User: A phenylalanine on one of the target's strands lies against both a methionine and a phenylalanine of a 79-residue minibinder. The target is a bacterial BppU N-terminal domain-containing protein.

Target sequence: MPANEIHVDDVGTKVLVTVKDGTAAVNVSAATAEGAKQIIIKKPTKDTMTKTAVFNSDGTDGKIYYTIVSGDFDEAGTYKIQGKVVISDGTFYTDIQSFKVHRNL

Starting binder: DDLNPNGLLMKVEMTLPSGNILIFEIIFDEKSGLVRYKVEYIDMNDGGKRHILISPPIKSSKDIKKFEKEQDAFYESLQ

In silico complex, binder last:
């Protein structure tokens, strides 16, 4: 069973994002307002997923997460992912990373 | 268009339903002053064996697209 990859229609994948400034995690504990923690996932051709994230702990470690549900990974191809946090100093976006979602047979 | 050298970086850890872990990380490379992209796969069903792919320092969006293609071969090597 190839469990080495993300596949179309996978559910339950925990997407944990650590927000970093250089090598150091950013304290994002102030991102408490509605919509202040988002994980943005651009699909290959379909609509971008803008997901409300929650603190993995209390935000001092920079960690936010979202857990994949049915319909999220509905297309094979290269997805792009970006974190967004709103804190007292403003709105901050991370750099973008990509990952592959593989089709099923 | 995806390159943001002045922005925040991130580490993304995806825990798959299998328990295996895919890690995506943008690493600041102090020597070059640029970032590198890193993909790591941790096989929790094989003693936590790690498989790692790291890009050269990223100079442009062309390098990001090249790394996306290298990821295809990386995933194929894990099968």
């Amino acid at each position: 069973m190839p469990a080495n990859e993300i596949h179309v229609d996978d559910v339950g994948t925990k997407v944990l994002v650590t927000v970093k400034d250089g090598t150091a995690a950013v304290n994002v504990s102030a991102a408490t307002a509605e919509g202040a923690k988002q994980i943005i996932i651009k699909k290959p051709t379909k609509d971008t997923m803008t997901k409300t994230a929650v603190f993995n702990s209390d935000g001092t470690d920079g960690k936010i997460y979202y857990t994949i549900v049915s319909g999220d990974f509905d297309e094979a191809g290269t997805y792009k992912i970006q974190g967004k946090v709103v804190i007292s100093d403003g709105t901050f976006y991370t750099d973008i990373q990509s990952f592959k979602v593989h089709r099923n047979l | 268009d995806d390159l943001n050298p002045n922005g925040l970086l991130m580490k993304v850890e995806m825990t798959l339903p299998s328990g295996n872990i895919l890690i995506f990380e943008i690493i600041f490379d102090e020597k070059s002053g640029l970032v590198r992209y890193k993909v790591e796969y941790i096989d929790m069903n094989d003693g936590g064996k790690r498989h790692i792919l790291i890009s050269p320092p990223i100079k442009s969006s062309k390098d990001i697209k090249k790394f996306e293609k290298e990821q295809d071969a990386f995933y194929e090597s894990l099968q």

How do they fit together?

Advisor: That residue is target F99, touched by binder M14 and F24. The binder's first strand pairs backbone to backbone with target K14 through K20, while its helix reaches target N4, E5 and K100. All structures and changes in binding described here are predictions, not measurements. Each design is compared with the template, meaning the best binder so far.

User: What happens with the swaps L8Q and N20H?

Advisor: The pair is predicted to impair binding. Binder L8, in the loop before the first strand, nestles among target V19, D21, F92 and T94. Glutamine keeps the backbone hydrogen bond to target D95 but packs only against F92. Binder H20 rests against target A3. Lost nonpolar packing is a plausible cause, though neither swap is isolated.

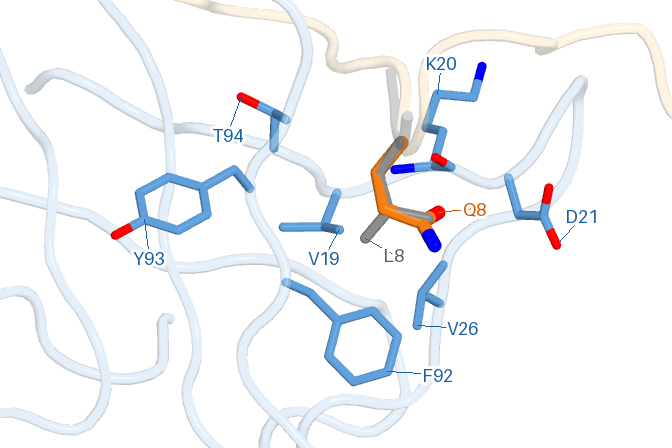
L8Q near target V19, D21, F92 and T94, with the old side chain gray, the new one orange and target residues blue. Only one of the repeated predictions is pictured each time, with dashes for its possible hydrogen bonds; the discussion ignores those that don't recur across predictions.

User: And L8H, F24E, Y37S and Q79L?

Advisor: This design comes out far behind in the prediction. Binder H8 packs only against target F92, E24 largely gives up target F99, and S37 loses a glancing touch on target I96. Binder L79 trades a hydrogen bond to target E5 for contact with M1 and P2. A carboxylate replacing a ring beside target F99 looks costly, but the blame cannot be divided.

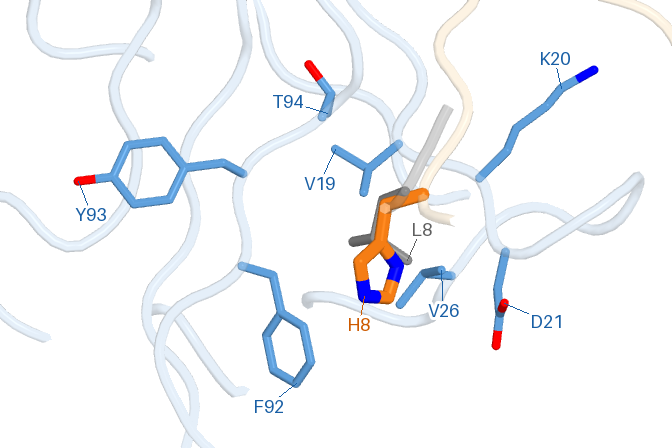
L8H beside target V19, D21, F92 and T94.

User: What about Y37R alone?

Advisor: Predicted binding is about unchanged. On the binder's third strand, tyrosine only grazes target I96, whereas arginine hydrogen-bonds to its backbone. Other hydrogen bonds appear and binder Y75 leaves target E5, with no net benefit. The starting binder remains the template.

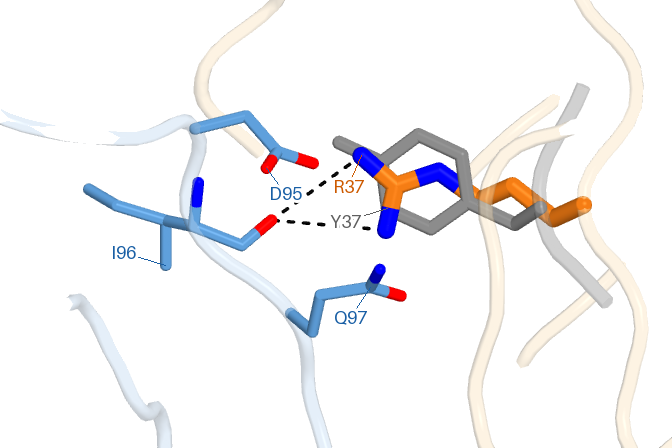
Y37R beside target D95, I96 and Q97.

User: What do L8Y, P17M, Y37F and L78K do?

Advisor: Together they are predicted to impair binding. Binder Y8 keeps leucine's contacts and adds target V26, while binder M17 settles against target V11 and G12. However, binder F37 makes no lasting contact, and K78 loses a backbone hydrogen bond to target N4. These mixed changes do not clearly explain the result.

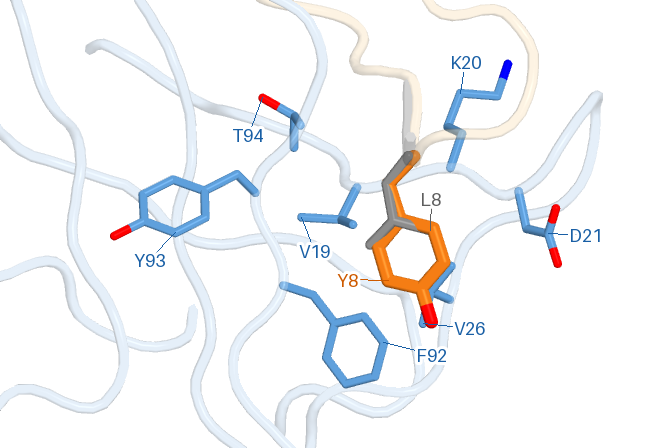
L8Y beside target V19, D21, V26, F92 and T94.

User: How does I26S fare?

Advisor: It is predicted to improve binding, and this design becomes the template. Isoleucine on the binder's second strand rests against target Q97. Serine hydrogen-bonds to target D95 and Q97, and its backbone bonds to target K20. A small hydroxyl probably suits these polar neighbours better than a branched hydrocarbon does.

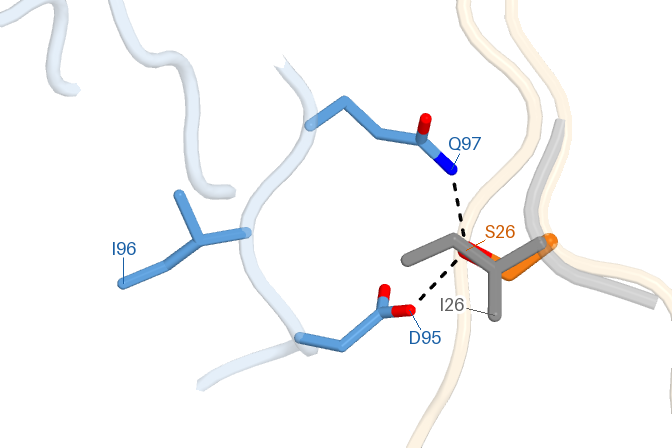
I26S beside target D95, I96 and Q97.

User: What of M14H, L16R, L22R and D43E?

Advisor: The prediction puts this design far behind. Binder H14 still meets target V15 and F99. Binder L16 and L22 both cover target I6; as arginines, the first forms a salt bridge with target D10 and the second bonds to the backbone of target N4. Binder position 43 stays off the interface. Crowding polar groups around a nonpolar patch may cost more than the new bonds repay.

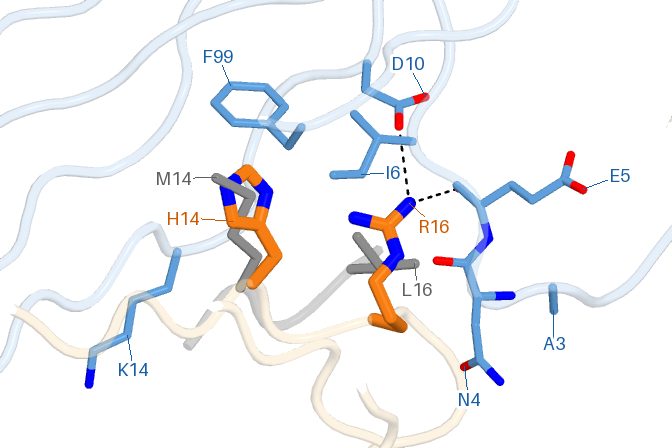
M14H and L16R near target N4, E5, I6, D10 and F99.

User: And L8E by itself?

Advisor: It comes out behind in the prediction. Glutamate retains target F92 and the backbone bond to target D95, touching V19 instead of D21, while binder L9 and S26 each lose a contact with target K20. A negative charge probably sits poorly on this partly nonpolar surface near target D21.

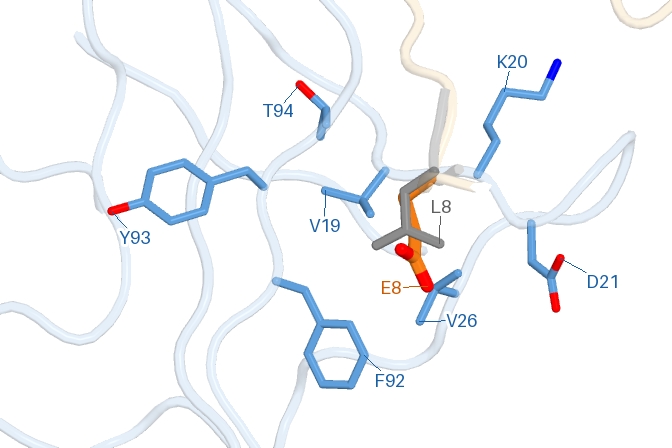
L8E beside target V19, K20, D21 and F92.

User: What does Y41F do?

Advisor: The prediction hardly moves. Either ring on the binder's third strand lies against target N4, so the hydroxyl seems dispensable in this template.

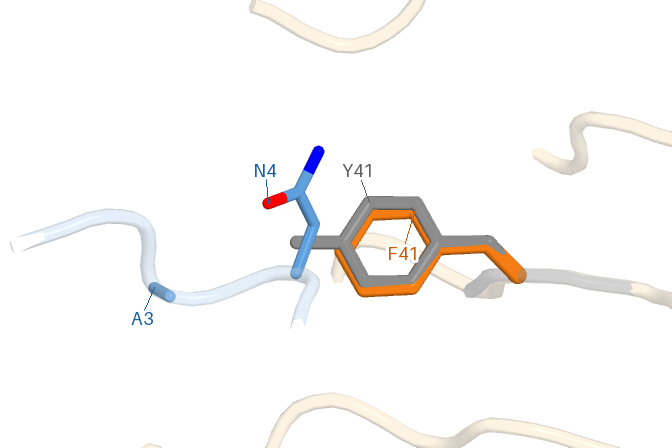
Y41F beside target A3 and N4.

User: How about E13T with S26M?

Advisor: These swaps are predicted to impair binding. Binder T13 preserves both the backbone bond and the packing with target L16. Binder M26 lies across target D95, I96 and Q97 but forfeits serine's hydrogen bonds. That loss is the likelier cause, although the swaps are not separated.

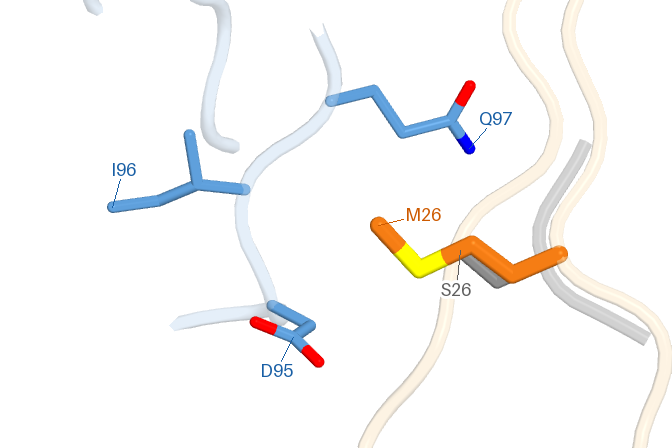
S26M beside target D95, I96 and Q97.

User: And V12F with T15H?

Advisor: The design comes out level in the prediction. Binder F12 keeps target V17 and I81 and also reaches Q97 and F99. Binder H15 leans on target K14 with its backbone bond intact. Contacts lost by binder L16 and E68 may offset the extra packing.

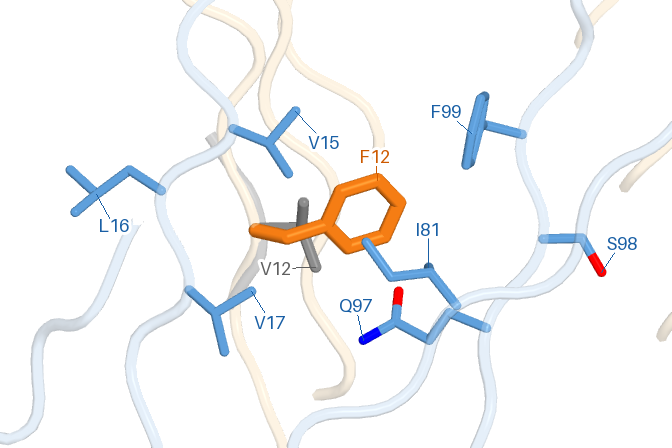
V12F among target V17, I81, Q97 and F99.

User: What happens with M14F?

Advisor: Predicted binding stays much the same. Phenylalanine holds methionine's contacts with target T13, V15 and F99 and adds I6, while binder M10 and E68 shed contacts. This patch appears to accept either nonpolar side chain.

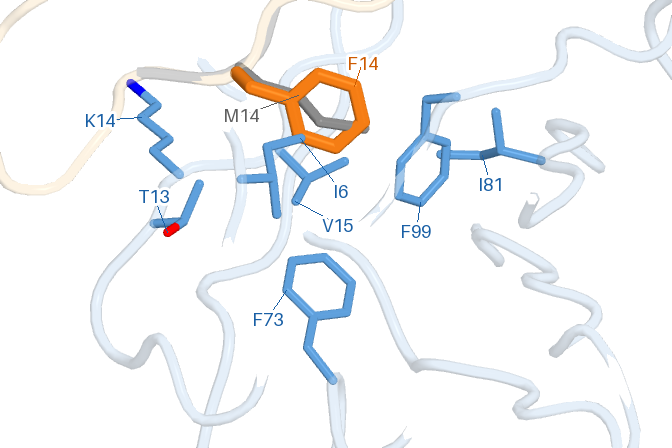
M14F among target I6, T13, V15 and F99.

User: And E68M, in the helix?

Advisor: It makes no clear difference to the prediction. Binder E68 has a salt bridge to target K80 and a hydrogen bond to target S98; methionine merely touches S98. Those polar bonds may be worth little, as is common where water competes for them.

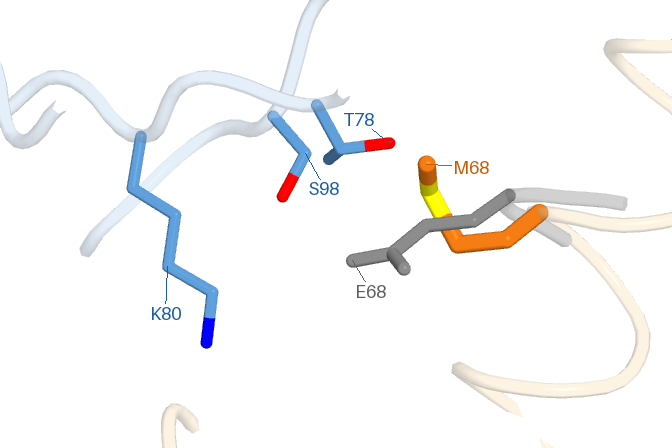
E68M near target T78, K80 and S98.

User: What if Y37R and Y41F are combined?

Advisor: This design comes out ahead in the prediction, and both swaps join S26 in the template. Where tyrosine only brushes the target, binder R37 forms a salt bridge with target D95 and bonds to the backbone of I96. Binder F41 stays against target N4. Each swap is neutral alone, but the lone Y37R design has I26 and lacks this salt bridge, so serine may help arginine reach target D95.

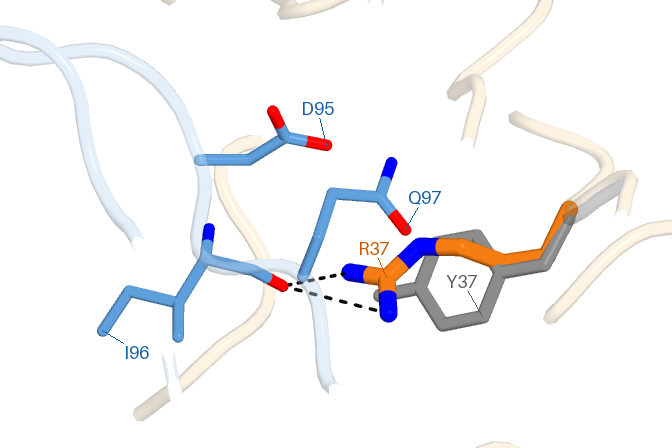
Y37R near target D95, I96 and Q97.

User: How do S26H and R37F fare?

Advisor: They are predicted to impair binding. Binder H26 still hydrogen-bonds to target D95 but loses the bonds to Q97 and K20. Binder F37 gives up both of arginine's bonds and has no stable contact. Thinning this polar network probably accounts for the decline.

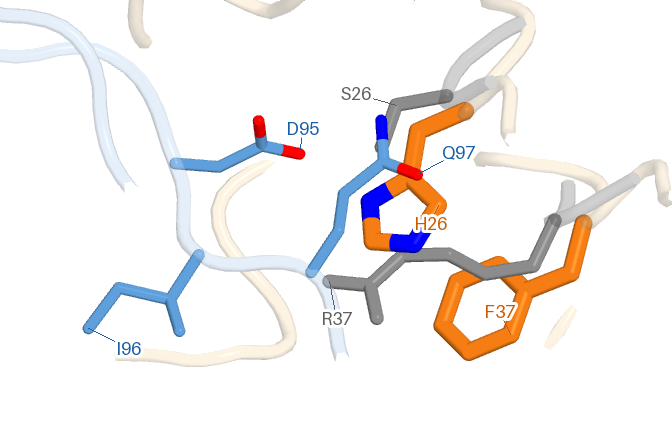
S26H and R37F beside target D95, I96 and Q97.

User: What about P17R, N20Y, F41E and Y75L?

Advisor: The set is predicted to improve binding, and all four enter the template. Binder R17 meets target G12, and Y20 exchanges a bond to the backbone of target A3 for packing against A3 and N4. Binder E41 hydrogen-bonds to target N4, as does the backbone of binder L75, which gives up tyrosine's contacts with target K100 and H102. A closer hold on the target's N-terminal loop may be responsible, but no single swap can be credited.

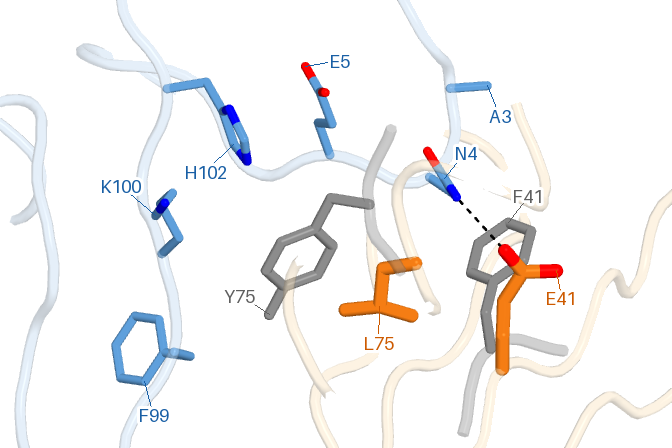
Y75L and F41E near target N4, E5, K100 and H102.

User: And M14F with Q79N?

Advisor: The prediction is essentially unchanged. In this template binder M14 touches only target F99, and phenylalanine adds I6, T13 and V15. The shorter binder N79 keeps target P2 and E5, but it and L75 lose hydrogen bonds to target N4.

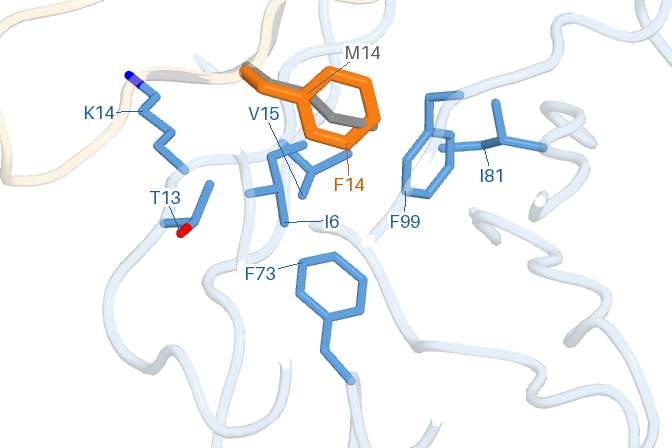
M14F near target I6, T13, V15 and F99.

User: What about M14F with F24Y?

Advisor: This design ties with the template in the prediction. Binder F14 again spreads over more of the target, and Y24 lies against target Q97 and F99 just as phenylalanine does. The added hydroxyl seems tolerated with the ring in place.

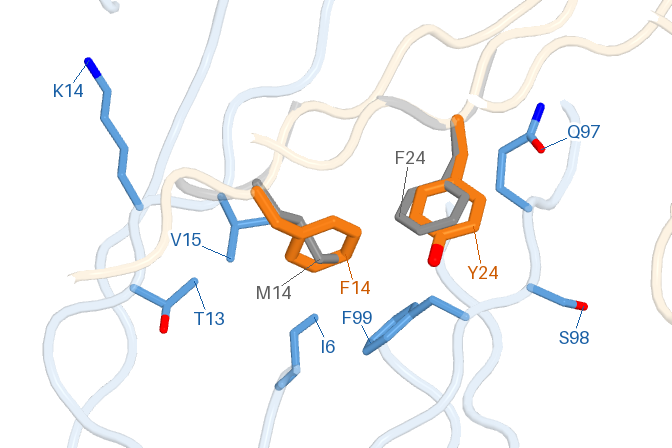
M14F and F24Y near target I6, V15, Q97 and F99.

User: What does T15F do?

Advisor: It leaves predicted binding about where it is. The backbone bond to target K14 persists, and the ring adds contact with target K14 and L16. This binder position probably contributes mainly through its backbone.

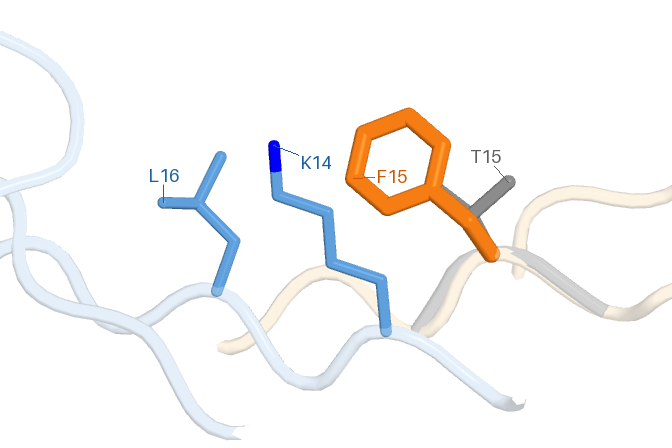
T15F beside target K14 and L16.

User: And V12E?

Advisor: No real change in binding is predicted. Valine touches target V17, I81 and Q97, whereas glutamate keeps only I81, and binder L9 and M14 gain contacts. A charge here might be expected to hurt, and the contacts do not clearly explain the tolerance.

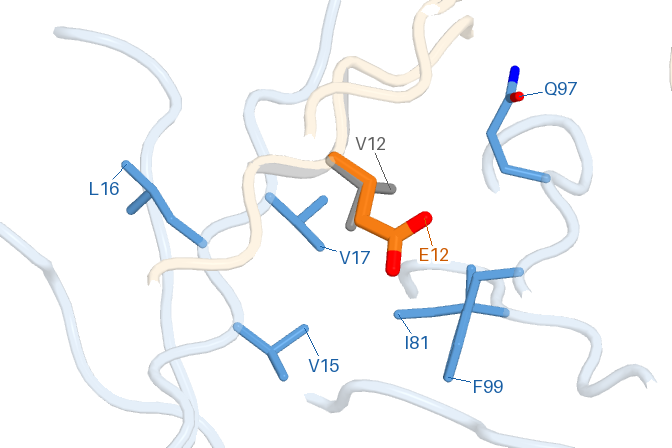
V12E near target V17, I81 and Q97.

User: Which design is best overall, and what does this target want?

Advisor: The best carries P17R, N20Y, I26S, Y37R, Y41E and Y75L, and comes out far ahead of the start in the prediction.

Final binder: DDLNPNGLLMKVEMTLRSGYILIFESIFDEKSGLVRRKVEEIDMNDGGKRHILISPPIKSSKDIKKFEKEQDAFLESLQ

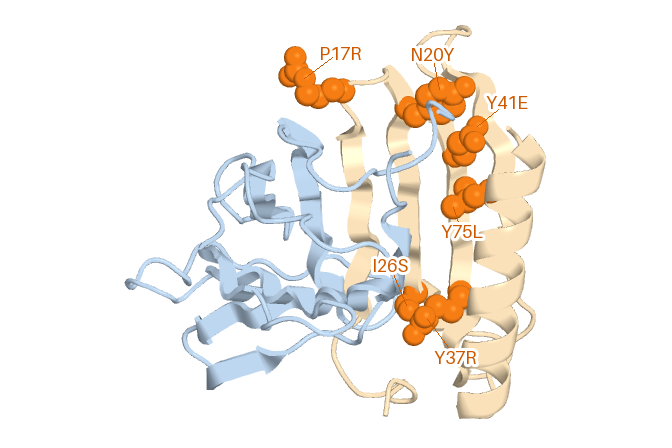
The final complex, with the target pale blue, the binder pale orange and side chains that differ from the start as orange spheres.

The predictions favor a binder strand, positions 9 to 15, paired with target K14 through K20 and supported by nonpolar side chains: binder L8 against target F92, M10 against target V17 and I81, L16 against target I6, and M14 and an aromatic residue at 24 against target F99. Beside target D95 to Q97, they favor a small hydrogen-bonding serine at binder position 26 together with arginine at 37. Toward the target's N-terminus, they favor binder R17, Y20, E41 and L75 as a group.

Extra bulk at binder positions 12, 14 and 15 brings no predicted gain, and the salt bridge from 68 appears optional. The predictions argue against glutamate at binder position 8. With less certainty, because those swaps come in groups, they also argue against other replacements for L8, larger side chains at 26, and charges at 16, 22 and 24.